# A nanobody meets acyl-CoA-binding protein

The target is a bacterial acyl-CoA-binding protein: MSDIQAAFEQAAKDVQSLSDRPDNDTLLRLYALYKQGSEGDVNGPKPGFFDFVGTAKYEAWEKIKGTDQTEAKKKYVDLVKKLRG

The starting design is a nanobody: QVQLQESGGGLVQAGDSLRLSCAASGRTSSINIQGWFRQAPGKEREFVAGIRISDGYTHYADFVKGRFTISRDNVKNTVYLQMNSLKPEDTAVYYCAAVVAHESPGVLTQELYWGQGTQVTVSS

Predicted structure:
């Protein structure tokens, strides 16, 4: 049983109920940390040329390639706690 | 609130050239990407070429292989597709497309706008 896994899953629920909406850079960081924590390093095909938002998400995840999954989960939890105030 | 109008289609012979135009109107300063797709009868619409407005980066489908060139006139908000060495398999309706990304806080979304299409027919 992993205490960090439970905290990570709870943070993913908590982020959906934020009263103040984060800016888009913060949303991309949340996405990247969530994916790195859940799946590890960036994988799969890059989005198509016309998928502008998907490309931004893929690139944000790619920038943190190599981050340990447990470390990414901890960073995700910390970021969500910070956003909740 | 972006409207796209294609022009320049027609009937040509194999080996000919043709230049398509796509004029954008409305909130054109919000356009992030413009480009072209095509759809032949009985086939799915497929990407042809695109240009990113911010830096002019261009991308082409593999089948283009140097035969087509995309360009943009930023003053007129018009994108061109220069099509050289046309083949009968290039016969299709060519659609202009544009992407507008919305950077509202808390929401990362985009909208895809389409023109009505212009027919290109290449006879052998």
């Amino acid at each position: 049983m992993s205490d960090i896994q439970a905290a990570f899953e709870q943070a993913a629920k908590d982020v959906q109920s934020l009263s103040d909406r984060p800016d888009n850079d913060t949303l991309l960081r949340l996405y990247a940390l969530y994916k790195q924590g859940s799946e590890g390093d960036v994988n799969g095909p890059k989005p198509g040329f016309f998928d502008f938002v998907g490309t931004a998400k893929y690139e944000a995840w790619e920038k943190i390639k190599g981050t340990d999954q447990t470390e990414a989960k901890k960073k995700y939890v910390d970021l969500v706690k910070k956003l909740r105030g | 609130q972006v409207q796209l109008q294609e022009s320049g289609g027609g009937l040509v012979q194999a080996g000919d050239s043709l230049r398509l135009s796509c004029a954008a109107s409305g909130r054109t300063s919000s356009i992030n990407i413009q480009g072209w797709f095509r759809q032949a009868p009985g086939k799915e619409r497929e990407f042809v070429a695109g240009i990113r407005i911010s830096d002019g980066y261009t991308h082409y489908a593999d089948f283009v292989k140097g035969r087509f060139t995309i360009s943009r006139d930023n003053v007129k908000n018009t994108v061109y597709l220069q099509m050289n060495s046309l083949k009968p398999e290039d016969t299709a309706v060519y659609y202009c497309a544009a992407v507008v990304a919305h950077e509202s806080p808390g929401v990362l979304t985009q909208e895809l706008y389409w023109g009505q299409g212009t027919q290109v027919t290449v006879s052998s």

Residues are numbered sequentially along each chain, without an antibody numbering scheme. All structures and binding effects here come from computation, not measurement.

The nanobody gathers around the target's Phe49, Phe50 and Phe52. Its framework residues Phe37 and Phe47, with Ile33 in CDR1 and Ala97, Val99 and Leu112 in CDR3, surround target Phe50, while Tyr57 and His59 in CDR2 meet target Phe49. CDR3 also reaches the target helix bearing Asn24, Leu27 and Leu28.

Each trial mutates the best design so far, called the parent. Residues belong to the binder unless assigned to the target.

## CDR3 and its neighboring loops

Does Glu103Arg + Leu108Phe raise, lower or preserve binding?

Prediction: It raises it. Both sit in CDR3. Glu103 only grazes target Asn24, whereas arginine rests against it. Phe108 keeps leucine's contacts with target Asn24 and Leu28, gives up Leu27, and adds Phe52, Val53 and Ala56. Pro105 also settles against target Arg21. The larger ring plausibly fills this greasy patch better, though the mutations share the credit. This becomes the parent.

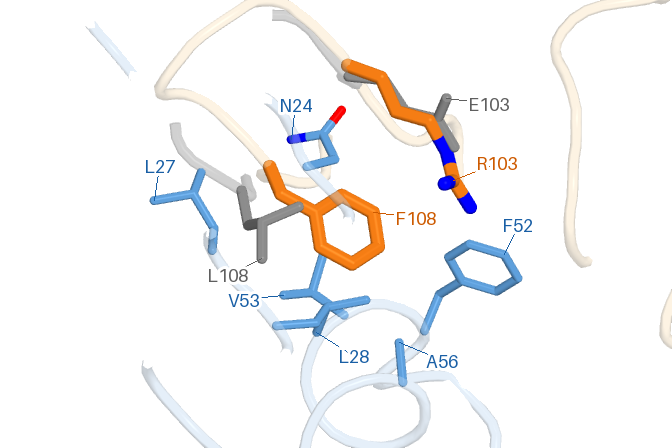
Glu103Arg + Leu108Phe near target Asn24, Leu28 and Phe52, with old side chains gray, new ones orange and target residues blue. Dashes in these pictures mark polar contacts in a single prediction; the text goes by what most predictions agree on, which may be fewer bonds.

Would Asn32Tyr + Gly35Thr be an upgrade?

Prediction: No, a large downgrade. In the parent's CDR1, Asn32 lies against target Phe52 and Gly35 skims target Phe50. The variant has no reliable placement, but both side chains grow, so crowding is possible.

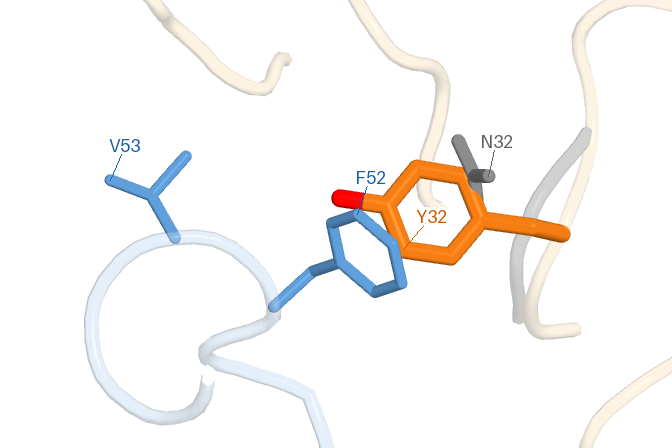
Asn32Tyr overlaid on the parent's pose, by target Phe52 and Val53.

Is the binder worse after Gly106Leu + Phe108Arg?

Prediction: Yes, far worse. Gly106 shares a backbone hydrogen bond with target Pro22, and Phe108 covers a mostly nonpolar patch. The new arrangement is uncertain, though burying arginine's charge there could be costly.

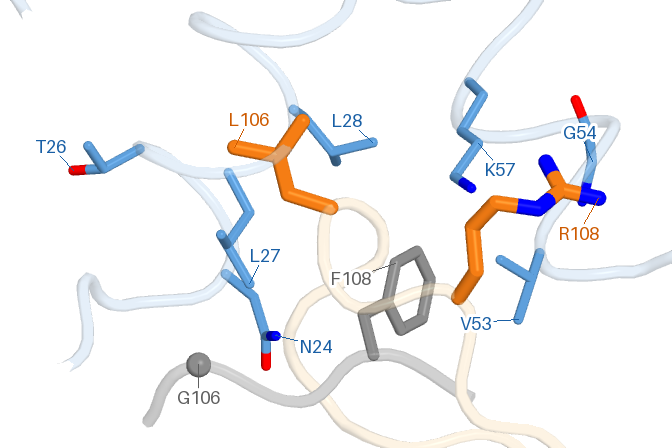
Gly106Leu + Phe108Arg overlaid on the parent's pose, near target Asn24, Leu27 and Val53.

Is Gly106Arg + Phe108Leu likely to gain or lose affinity?

Prediction: Likely to lose it. This gives up the ring and puts a long, charged side chain beside it. Either could matter, and the model is too unsure of the pose to separate them.

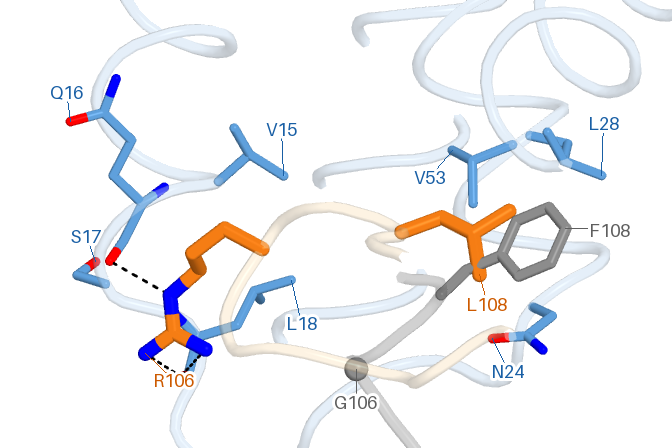
Gly106Arg + Phe108Leu near target Val15, Gln16, Asn24 and Val53.

What does Gly50His + Thr109Ser do to binding?

Prediction: It lowers it sharply, leaving no convincing pose. The parent's Gly50, in CDR2, brushes target Phe49 and Phe50, and Thr109 brushes target Val53. Glycine may supply space that histidine would take from the target's rings.

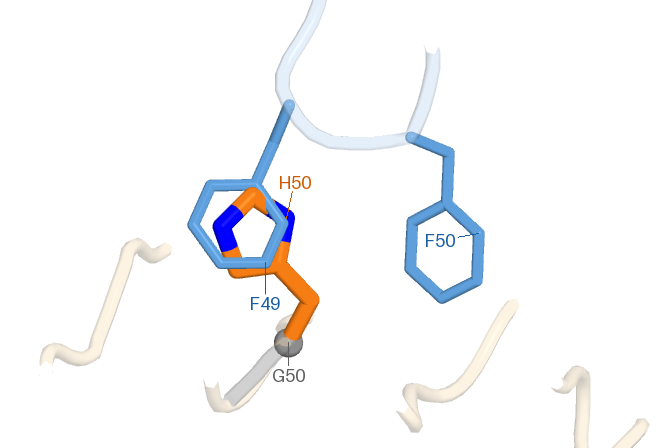
Gly50His overlaid on the parent's pose, by target Phe49 and Phe50.

Suppose we swap in Asn32Trp + Arg103Ile. Is that an upgrade?

Prediction: No, a steep downgrade. Polar residues touching target Phe52 and Asn24 both become hydrophobic. Tryptophan might seem a natural partner for phenylalanine, but no dependable complex emerges.

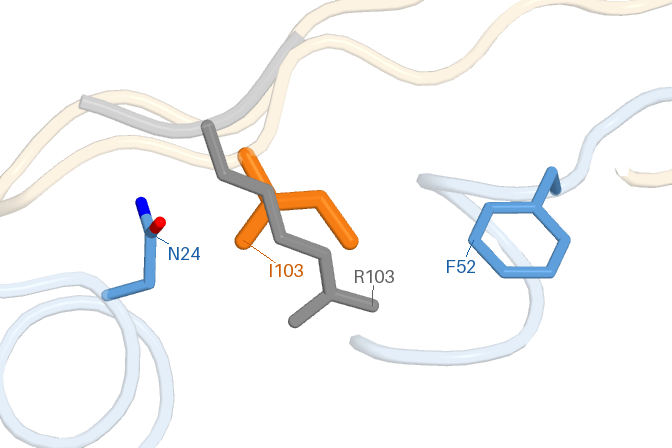
Arg103Ile overlaid on the parent's pose, near target Asn24 and Phe52.

Does Asn32Leu + Arg103Asn bind worse than the parent?

Prediction: Yes, much worse, with the docking unresolved. Leucine is close to asparagine in size, so bulk at 32 is unlikely to be the whole story. The shorter Asn103 may also fall short of target Asn24.

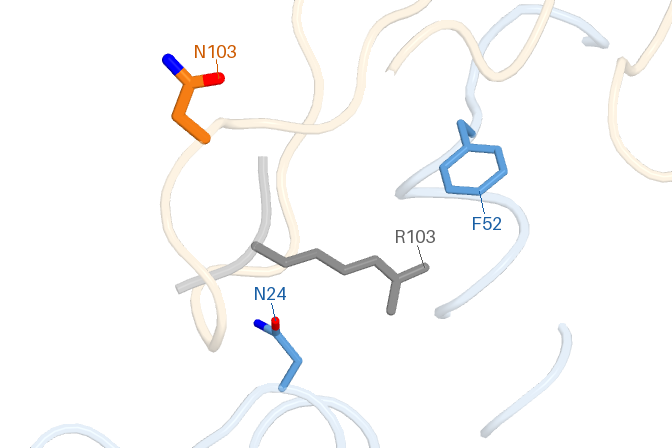
Arg103Asn overlaid on the parent's pose, near target Asn24 and Phe52.

Should Arg103Pro + Phe108Leu gain or lose affinity?

Prediction: It should lose a great deal. Both residues from the first trial are replaced, and proline restricts the backbone. The pose is doubtful, so a distorted CDR3 is only a guess.

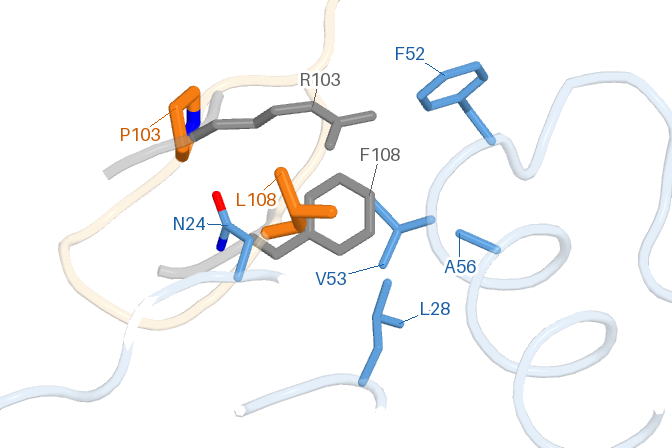
Arg103Pro + Phe108Leu overlaid on the parent's pose, near target Asn24, Leu28 and Phe52.

## Along the target's loops

Does Ala98Tyr + Gln110Leu raise, lower or preserve binding?

Prediction: It lowers it. Ala98 hardly meets target Phe50, but Gln110 hydrogen-bonds to the target backbone at Phe50, Phe52 and Val53. Leucine's side chain cannot do that, a likely cause, although the variant's own contacts are uncertain.

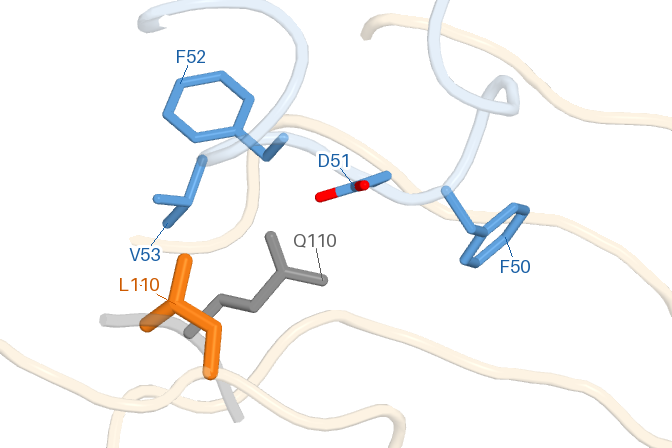
Gln110Leu overlaid on the parent's pose, by target Phe50, Asp51, Phe52 and Val53.

Would Asn32Ile + Pro105Glu be an upgrade?

Prediction: No, a major downgrade. Pro105 rests on target Arg21, where glutamate could in principle form a salt bridge, but no trustworthy pose supports one. Losing Asn32 beside target Phe52 may contribute.

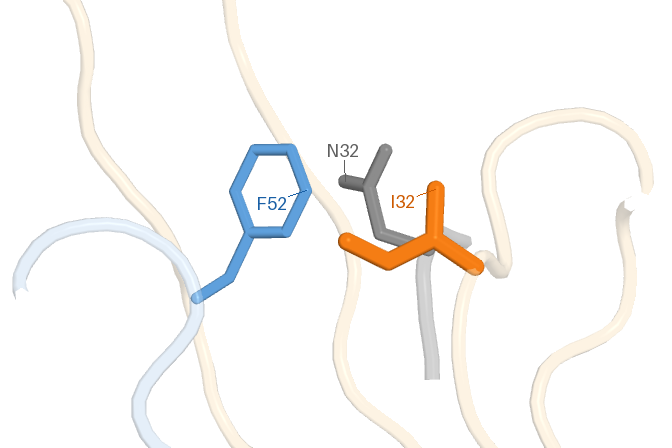
Asn32Ile beside target Phe52.

Is the binder worse after Pro105Gly + Gly106Ile?

Prediction: No, it binds better. Gly105 only skims target Arg21 and Leu27, while Ile106 trades glycine's backbone bond to target Pro22 for packing against Val15, Gln16 and Leu27. Arg103 shifts from packing on target Asn24 to hydrogen-bonding with it and the Pro22 backbone, despite nearing the like-charged Arg21. Val107 loses a backbone bond to target Asn24, and Phe108 leaves target Phe52.

Perhaps glycine's flexibility lets isoleucine reach its new hydrophobic site. This becomes the parent.

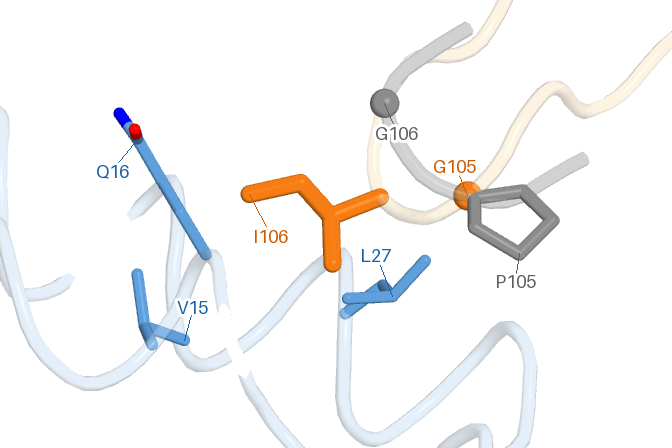
Pro105Gly + Gly106Ile by target Val15, Gln16 and Leu27, with the old binder overlaid on the new pose.

Is Asn32Tyr + Ile106Val likely to gain or lose affinity?

Prediction: Likely to lose a lot. Tyr32 still lies against target Phe52, but the shorter Val106 only grazes target Val15, Leu18 and Leu27, and Arg103 loses its bond to target Asn24. That suggests isoleucine's reach matters, though tyrosine may share the blame.

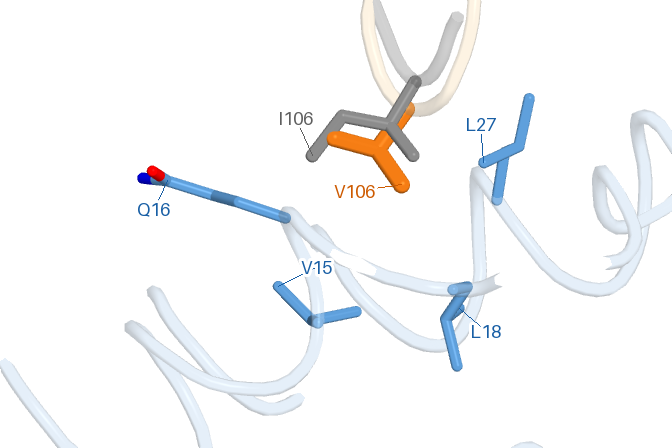
Ile106Val near target Val15, Gln16, Leu18 and Leu27.

## Around target Phe50 and the interface rim

How does Thr109Tyr + Leu112Met affect binding?

Prediction: It raises it. Tyr109 brushes target Val53 as threonine did, and Met112 sits against target Phe50 as leucine did. Flexible methionine may fit the ring better, but the contacts do not explain the gain. This becomes the parent.

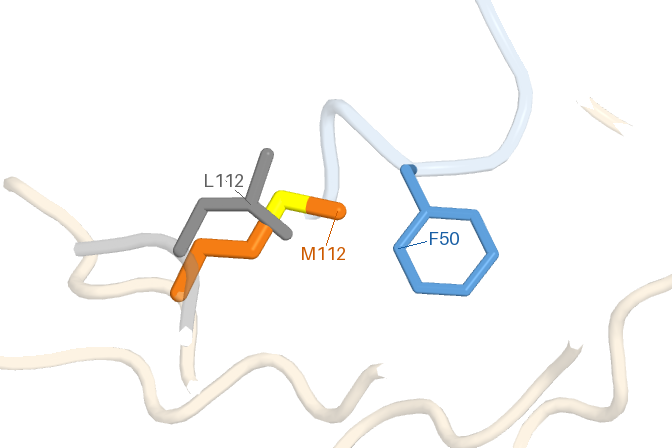
Leu112Met against target Phe50.

Would swapping in Gln34Thr + His102Tyr be an upgrade?

Prediction: No, more of a wash. Position 34 in CDR1 just grazes target Phe50 either way, and position 102 in CDR3 makes no lasting contact. The parent stays.

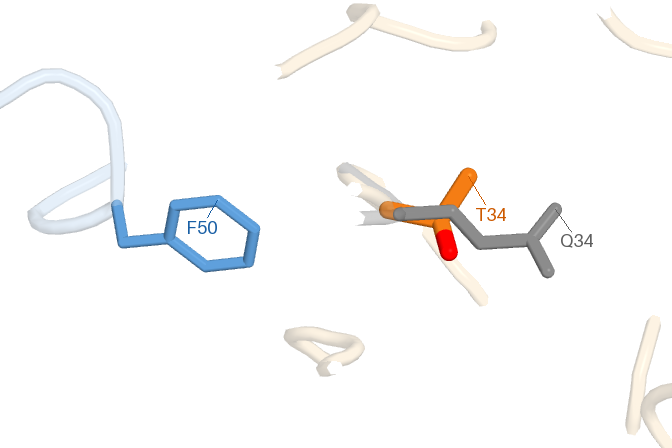
Gln34Thr near target Phe50.

Does Gln34Thr + Ser54Ala bind worse than the parent?

Prediction: No, about the same. Thr34 remains marginal, and neither serine nor alanine at 54, in CDR2, engages the target. Neither mutation is kept.

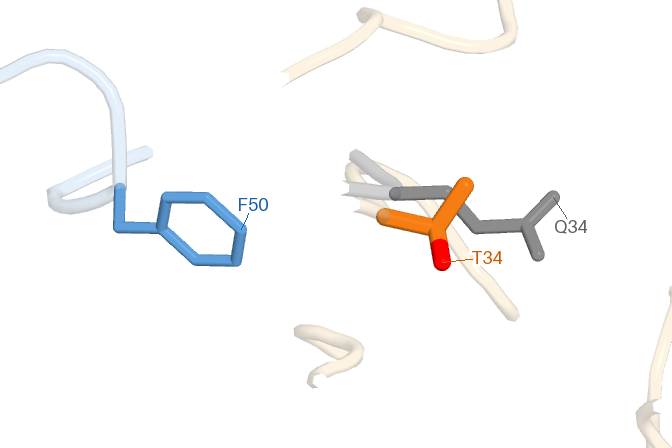
Gln34Thr beside target Phe50.

Is Gln34Thr + Ser104Arg likely to gain or lose affinity?

Prediction: Likely neither. Ser104 has no steady partner, and arginine only brushes target Asp20, apparently too lightly for the opposite charges to help. The parent is unchanged.

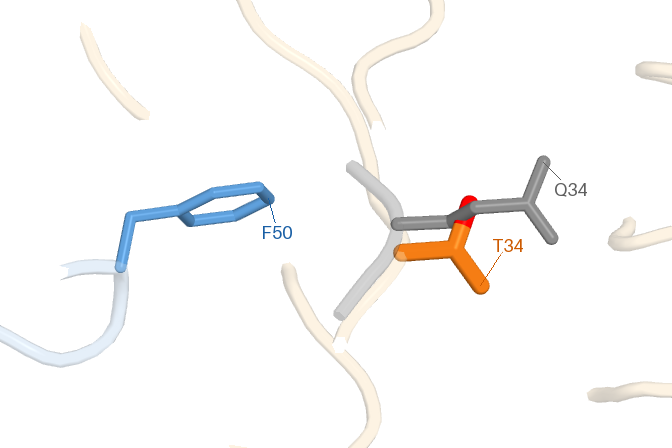
Gln34Thr shown with target Phe50.

Does Gln34Thr + Val107Thr raise, lower or preserve binding?

Prediction: It lowers it. Gln34Thr appears in the preceding neutral trials, so suspicion falls on Val107Thr. Neither residue at 107 steadily touches the target, so the contacts offer no explanation. Valine might help shape CDR3.

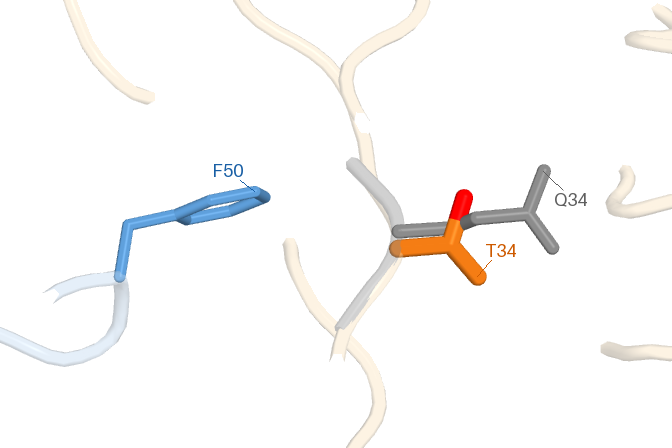
Gln34Thr next to target Phe50.

Would Ile33Leu + Val99Lys be an upgrade?

Prediction: No, a severe downgrade. Ile33 touches target Phe49, Phe50 and Phe52, and Val99 lines the space around target Phe50. The variant cannot be placed with confidence, but a reshaped side chain and a new charge could each upset this hydrophobic cluster.

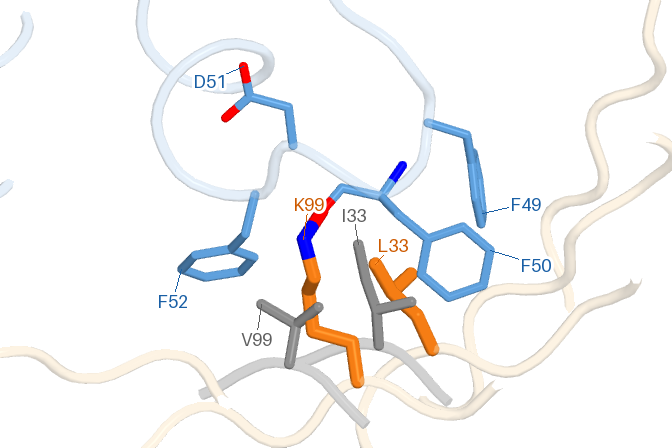
Ile33Leu + Val99Lys by target Phe49, Phe50, Asp51 and Phe52.

Is the binder worse after Gly35Met + Gly105Gln?

Prediction: Yes, far worse, and its pose is unclear. Both glycines make only glancing contact in the parent. Methionine may crowd target Phe50, while glutamine may hinder the CDR3 bend near target Arg21.

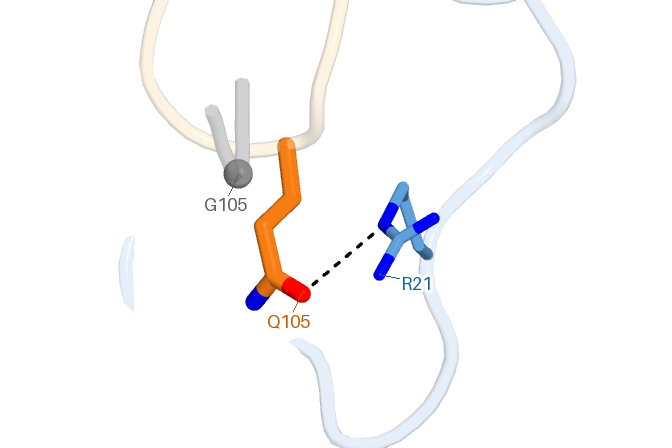
Gly105Gln near target Arg21.

## What this target wants

The best design carries Glu103Arg + Pro105Gly + Gly106Ile + Leu108Phe + Thr109Tyr + Leu112Met: QVQLQESGGGLVQAGDSLRLSCAASGRTSSINIQGWFRQAPGKEREFVAGIRISDGYTHYADFVKGRFTISRDNVKNTVYLQMNSLKPEDTAVYYCAAVVAHRSGIVFYQEMYWGQGTQVTVSS

It is predicted to bind far better than the start, with moderate confidence in the modelled interface.

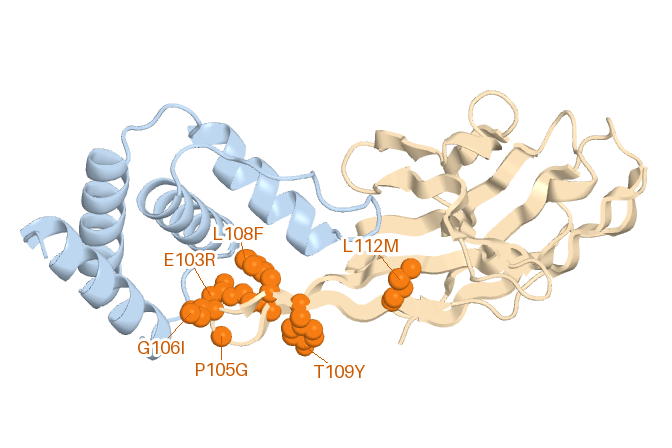
The final complex, with the target pale blue, the binder pale orange and side chains that differ from the start as orange spheres.

The predictions favor a hydrophobic cradle for target Phe49, Phe50 and Phe52, built from Ile33, Phe37, Phe47, Tyr57, His59, Ala97, Val99, Ala101 and Met112. Against the target's helices, they favor isoleucine at 106, following a flexible Gly105, and an aromatic ring at 108. Long polar side chains supply the hydrogen bonds: Arg103 to target Pro22 and Asn24, and Gln110 to the backbone of the phenylalanine loop.

Because mutations come in pairs, the cautions are inferences. The predictions favor keeping Asn32 and Val107, leaving glycine at 35 and 50, and avoiding charge at 99 and 108 or a shorter side chain at 106. Positions 34, 54, 102 and 104 appear tolerant of the substitutions tried, with no predicted gain.